The target is a bacterial cyclase with the sequence: MPVMMVKHKVADFKQWKEVFDSMNETRRGYGWTAHEVYQDAGDPNTVTIVNHMKDIQRAKEYGTSDVLRSGMAKAGVVSAPEILFLNDAEFKEY

The starting binder is a nanobody, numbered sequentially along its chain: EVQLVESGGGLVQAGGSLRLSCVASGITLEGYALAWYRQPPGNERDWVATIYEEKKYYADSVKGRFTVSRDNAKNTLYLQMNSLEPEDTATYYCWDLFEDIWGQGTLVTVSS

Folding the sequences together gives this model.
Amino acid sequence: MPVMMVKHKVADFKQWKEVFDSMNETRRGYGWTAHEVYQDAGDPNTVTIVNHMKDIQRAKEYGTSDVLRSGMAKAGVVSAPEILFLNDAEFKEY
Amino acid sequence: EVQLVESGGGLVQAGGSLRLSCVASGITLEGYALAWYRQPPGNERDWVATIYEEKKYYADSVKGRFTVSRDNAKNTLYLQMNSLEPEDTATYYCWDLFEDIWGQGTLVTVSS
């Protein structure tokens, strides 16, 4: 199952999260199935998001699009995003 | 070709004011997210302020002292810096989120 992992700084996490959440229906319309949101342990305004999607090629097309950049700008992203496109290799519970 | 060119840097006394400009070409500022960064001597670049549409964001260290703005007719981003402190000494860069493009910077020196 492919994921798009994004890391960037935001101006304010609470304000970023409000805008991020307001776009849940939009994300569903683009084929996103789930997301996970993490804050850096030392800086709550450095955010890592793991986005789950069925199609890694569509994820790559979206990840380089102006649509994504506009959403980031509206949400107050203030650094260049680190974007990774990953396939799962292993998930294991202990 | 997208270019960002900063200007307005110089030497200023602590407590003074300075206005920086960033002229863009190859893009229209309207619709882009533009930021000011600064690099103190011997340090990494630090985010200062961002403007997108009517939204403005500031780093805690400059809130209440700096104001970011733009003039779409002149395709220019501004940074008004008031109540300058020696710690504001840095090379100031403008940066574009969409193209990930930097200007060449303008030096601001704040003397005590």
């Amino acid at each position: 199952m492919p994921v798009m992992m994004v890391k960037h700084k935001v101006a304010d996490f609470k304000q970023w999260k409000e805008v991020f959440d307001s776009m849940n229906e939009t994300r569903r319309g683009y084929g996103w199935t789930a997301h996970e949101v993490y804050q850096d342990a030392g800086d709550p305004n450095t955010v890592t998001i793991v986005n789950h999607m069925k199609d890694i090629q569509r994820a790559k097309e979206y990840g380089t699009s102006d649509v994504l950049r506009s959403g980031m700008a509206k949400a107050g992203v203030v650094s260049a995003p680190e974007i990774l496109f990953l396939n799962d290799a292993e998930f294991k519970e202990y | 070709e997208v270019q960002l060119v900063e200007s307005g840097g110089g030497l200023v006394q602590a407590g003074g004011s300075l206005r920086l400009s960033c002229v863009a070409s190859g893009i229209t500022l309207e619709g882009y997210a533009l930021a000011w960064y600064r690099q103190p001597p011997g340090n990494e670049r630090d985010w200062v302020a961002t403007i997108y549409e009517e939204k403005k964001y500031y780093a805690d260290s400059v809130k209440g002292r700096f104001t970011v703005s733009r003039d779409n007719a002149k395709n220019t981003l501004y940074l008004q810096m008031n109540s300058l402190e020696p710690e504001d000494t840095a090379t100031y860069y403008c940066w574009d989120l969409f193209e990930d493009i930097w200007g060449q910077g303008t030096l601001v020196t704040v003397s005590s």

Every structure and every effect on binding described here comes from computation rather than experiment.

Problem 1. Binder K55, in CDR2, hydrogen-bonds to the backbone of target K74, while binder D100, in CDR3, only grazes target A80. What do K55L and D100Y do together?

Solution. The design comes out far behind the starting nanobody in the prediction and is dropped. No reliable bound structure emerges, and the loss cannot be assigned to either mutation alone.

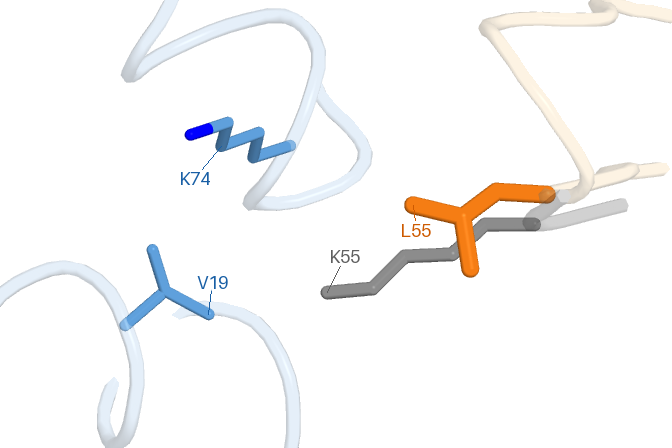
K55L is shown with target V19 and K74, with the old side chain in gray, the new one in orange and target residues in blue. Dashes in these pictures mark polar contacts in a single prediction; the text counts only contacts that most of the models share.

Problem 2. Binder Y52, in CDR2, rests against the helical target residues A73 and K74, and binder L97, in CDR3, also touches A73. How does Y52L with L97A fare?

Solution. The calculation strongly disfavors the pair, so the starting design stays. The binder cannot be placed with confidence. Shrinking two side chains around target A73 may leave the helix poorly covered, though their effects are not separated.

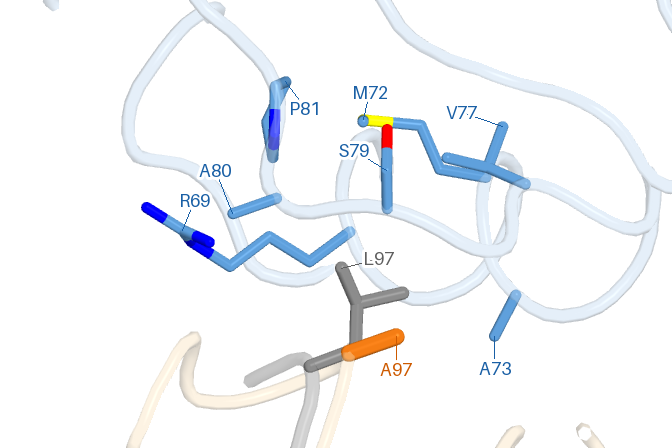
L97A is shown with target R69, M72, A73 and V77.

Problem 3. Binder D100 has only its glancing contact with target A80. What follows from D100M alone?

Solution. This design is predicted to bind much more weakly and is set aside. It has no dependable pose, which so small a contact does not explain. The aspartate may support the shape of CDR3 or supply a useful negative charge.

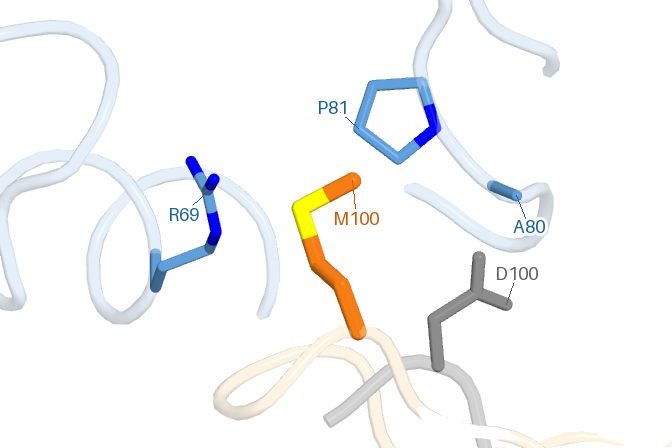
D100M is shown with target R69, A80 and P81.

Problem 4. Binder L97 lies against the methyl group of target A73. What is the effect of L97Y?

Solution. The mutation underperforms badly in silico and is not kept. The model finds no convincing complex, possibly because a long, rigid aromatic side chain does not fit where leucine does.

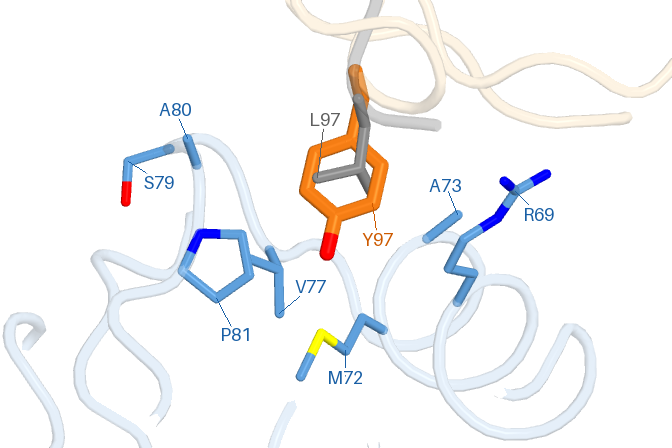
L97Y is shown with target R69, M72, A73 and V77.

Problem 5. D100V puts a compact, branched side chain where the binder's aspartate brushes target A80. How does it compare with the starting design?

Solution. It comes out far behind in the prediction, without a trustworthy pose, and is discarded. Flexible methionine and compact valine both do poorly, which suggests that losing the carboxylate matters more than the shape of its replacement.

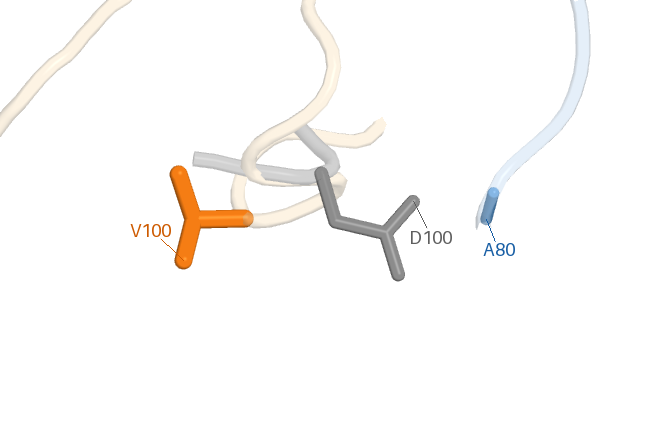
D100V, laid onto the earlier design's pose, is shown with target A80.

Problem 6. Binder T50, in CDR2, just reaches V78 in a target loop. What happens when T50V exchanges its hydroxyl for a methyl group?

Solution. The design is predicted to bind more tightly and becomes the best design so far. V50 now packs against target V78, and binder framework residue D46 gains a salt bridge to target K9. Valine keeps threonine's shape while being wholly nonpolar, which probably suits the hydrophobic V78.

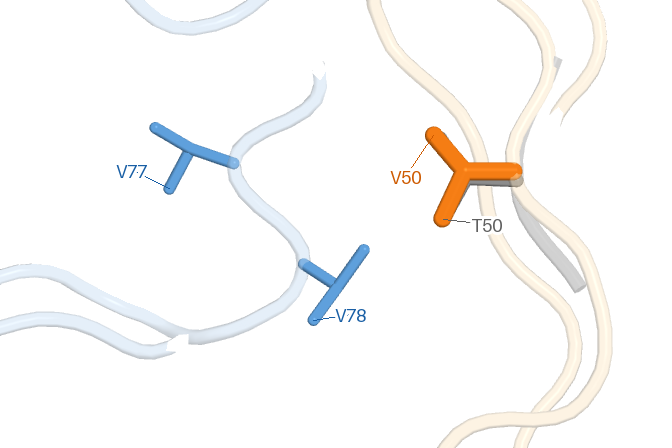
T50V is shown with target V77 and V78.

Problem 7. In the T50V design, CDR2 residue Y57 contacts target loop residues A11 and G76 and hydrogen-bonds to the backbone of target K74. What does Y57W do?

Solution. The calculation favors it, and Y57W joins T50V in the best design so far. W57 keeps the contacts with A11 and G76, trades the backbone hydrogen bond for packing against K74, and hydrogen-bonds to target Q15. The broader indole probably covers this patch more fully while still offering a hydrogen-bond donor.

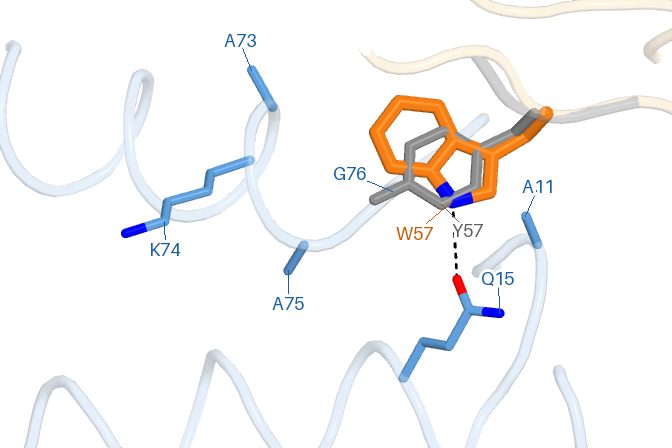
Y57W is shown with target A11, Q15, K74 and G76.

Problem 8. Binder L97 still leans on target A73. How does the small, polar side chain of L97S fare?

Solution. The mutation is computed to be unfavorable, so leucine stays. S97 makes no lasting contact with the target. Taken with L97Y, this suggests a need for a medium-sized hydrophobic side chain, long enough to reach the helix without crowding it.

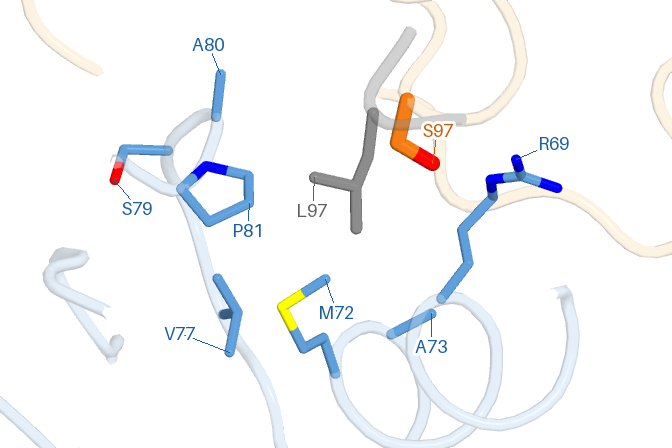
L97S is shown with target R69, M72, A73 and V77.

Problem 9. Binder W95, in CDR3, lies along target loop residues V78, S79 and A80. What is the result of W95N?

Solution. The design comes out about level in the prediction, and W95 is retained. N95 has no persistent target contact, and binder L97 moves from target A73 to V77, V78 and S79. Two hydrogen bonds disappear, from binder Y37 to the target V78 backbone and from binder W57 to target Q15. Leucine may compensate by covering the loop, but the contacts do not fully explain the even result.

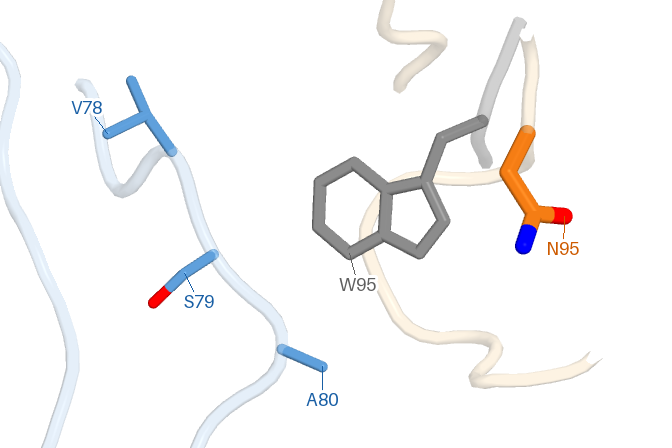
W95N is shown with target V78, S79 and A80.

Problem 10. Binder Y52 touches target A73 and K74, and binder F98, in CDR3, touches target R69 and A73. What do Y52K and F98Y do together?

Solution. The pair is predicted to bind far more weakly, and neither mutation is kept. No reliable pose is found. Replacing a ring with a positive charge beside target K74 is a plausible cause, but F98Y may contribute too.

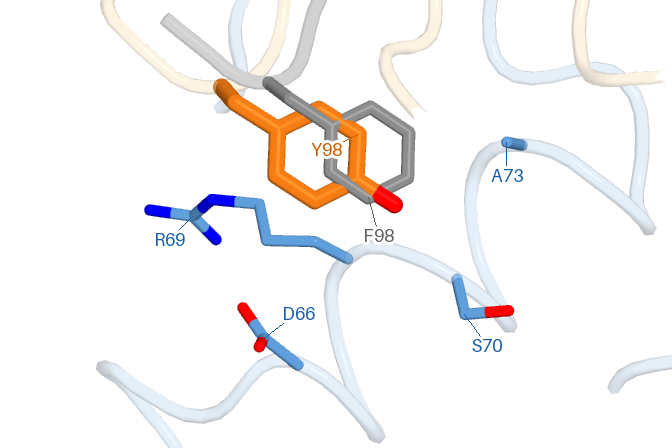
F98Y is shown with target D66, R69, S70 and A73.

Problem 11. Binder W57 covers target A11, K74 and G76 and hydrogen-bonds to target Q15. How does W57N compare?

Solution. It underperforms by a wide margin in silico, so W57 remains. Of those contacts, N57 keeps only the one with A11. Asparagine can form hydrogen bonds, but it appears too short to span this patch.

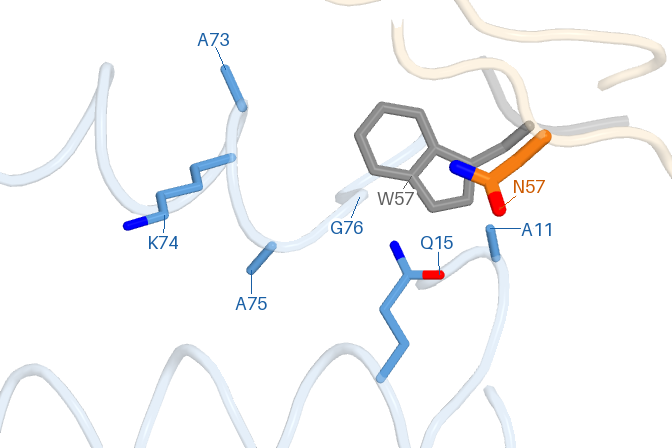
W57N is shown with target A11, Q15, K74 and G76.

Problem 12. Binder A33, in CDR1, sits against target A73, and binder K55 hydrogen-bonds to the target K74 backbone. What comes of A33S with K55R?

Solution. This design comes out ahead in the prediction, and both mutations are carried forward with T50V and Y57W. S33 still touches A73, while R55 keeps the backbone hydrogen bond and also packs against K74. Arginine's broad, flat end may supply useful extra contact, but neither mutation is tested alone, so the gain belongs to the pair.

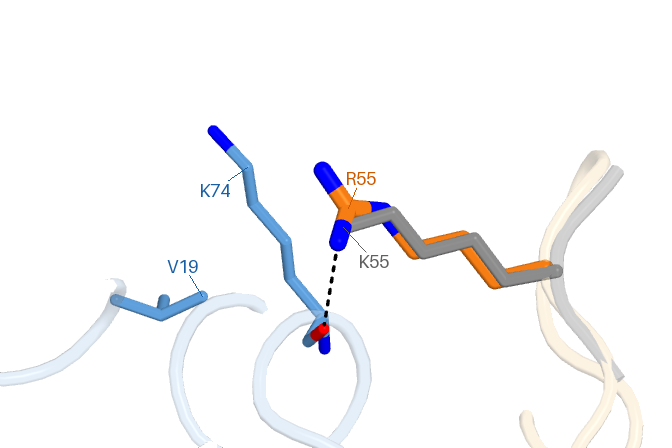
K55R is shown with target V19 and K74.

Problem 13. In the best design so far, binder Y52 meets target A73 and K74, and binder F98 meets target R69 and A73. What is the effect of Y52W with F98Y?

Solution. The calculation disfavors the combination, and it is dropped. Both new rings keep those contacts, Y98 adds a hydrogen bond to target S70, and binder L97 gains contact with target M72. These additions do not explain the loss. A strained fit or the cost of burying a hydroxyl might, but neither mutation can be singled out.

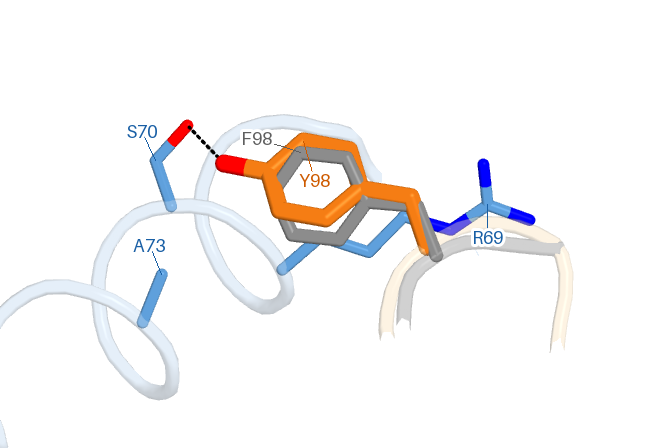
F98Y is shown with target R69, S70 and A73.

Problem 14. Binder W57 still spans target A11, K74 and G76 and hydrogen-bonds to target Q15. What happens with W57R?

Solution. The mutation is computed to be strongly unfavorable, and tryptophan stays. R57 retains the contacts with A11, G76 and Q15, but hydrogen-bonds to the K74 backbone instead of packing against that residue. Binder R55 loses its own bond to that backbone, while binder L97 gains contact with target M72. The two arginines may repel each other and compete for one site, and arginine probably covers the patch less well than an aromatic ring.

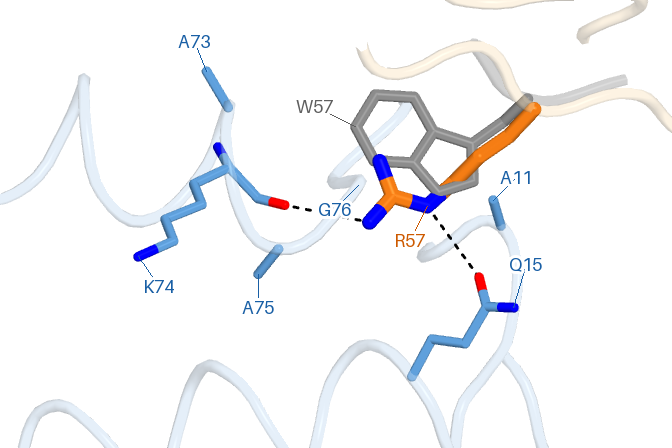
W57R is shown with target A11, Q15, K74 and G76.

Problem 15. Binder V50 nestles against target V78. How does V50E fare?

Solution. The design falls far behind in the prediction, so valine is kept. No credible bound arrangement emerges. Burying a carboxylate against V78 would likely be costly, consistent with the earlier gain from making this position less polar.

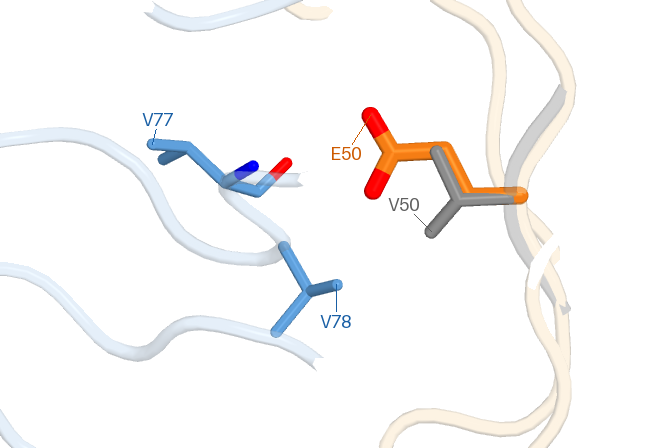
V50E, laid onto the earlier design's pose, is shown with target V77 and V78.

Problem 16. Binder Y52 lies across target A73 and K74. What does Y52H do on its own?

Solution. It is predicted to bind more weakly and is not adopted. H52 touches the same two residues, and binder W57 gains contact with target A75, so the contacts offer no clear explanation. The smaller, more polar ring may cover the helix less effectively.

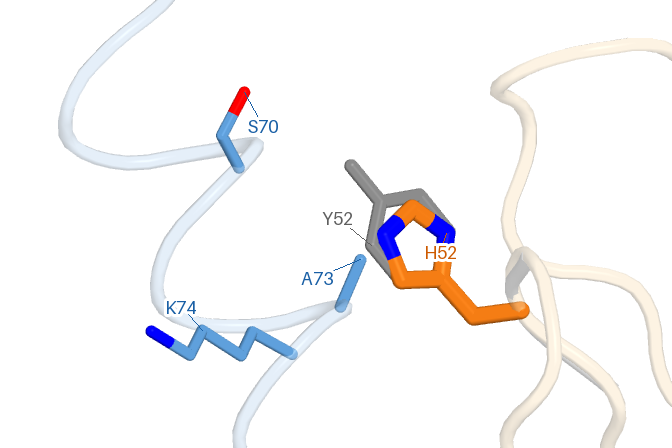
Y52H is shown with target S70, A73 and K74.

The best design overall comes from Problem 12 and carries A33S, T50V, K55R and Y57W. It is predicted to bind much more tightly than the starting nanobody, and its interface is modelled with confidence.

Its sequence is: EVQLVESGGGLVQAGGSLRLSCVASGITLEGYSLAWYRQPPGNERDWVAVIYEERKWYADSVKGRFTVSRDNAKNTLYLQMNSLEPEDTATYYCWDLFEDIWGQGTLVTVSS

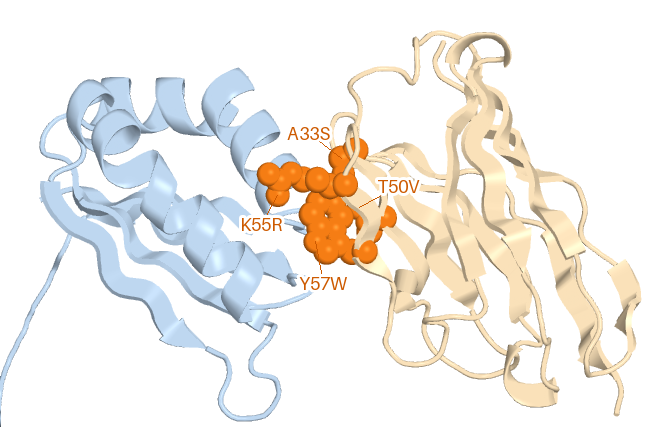
The final complex is shown with the target in pale blue, the binder in pale orange and the side chains changed by A33S, T50V, K55R and Y57W as orange spheres.

Against this target, the predictions favor a binder that covers the helix around A73 and K74 and the loops bearing A11 and V78 with nonpolar and aromatic side chains. The clearest preferences are a small hydrophobic residue at binder position 50, facing target V78, and tryptophan at 57, spanning target A11, Q15, K74 and G76. On the helix, they favor tyrosine at binder position 52, leucine at 97, and S33 with R55 as a pair. Binder F98 also lies there, but is never varied alone.

In the modelled framework, binder Y37 hydrogen-bonds to the target V78 backbone, D46 pairs with target K9, and W47 rests on target K9, A11 and V78, though none of the three is mutated. Binder W95 covers target V78 to A80, yet asparagine does about as well there.

The predictions argue against a negative charge at binder position 50, asparagine or arginine at 57, a much smaller or bulkier residue at 97, histidine at 52, and hydrophobic replacements for D100, however little that aspartate touches the target.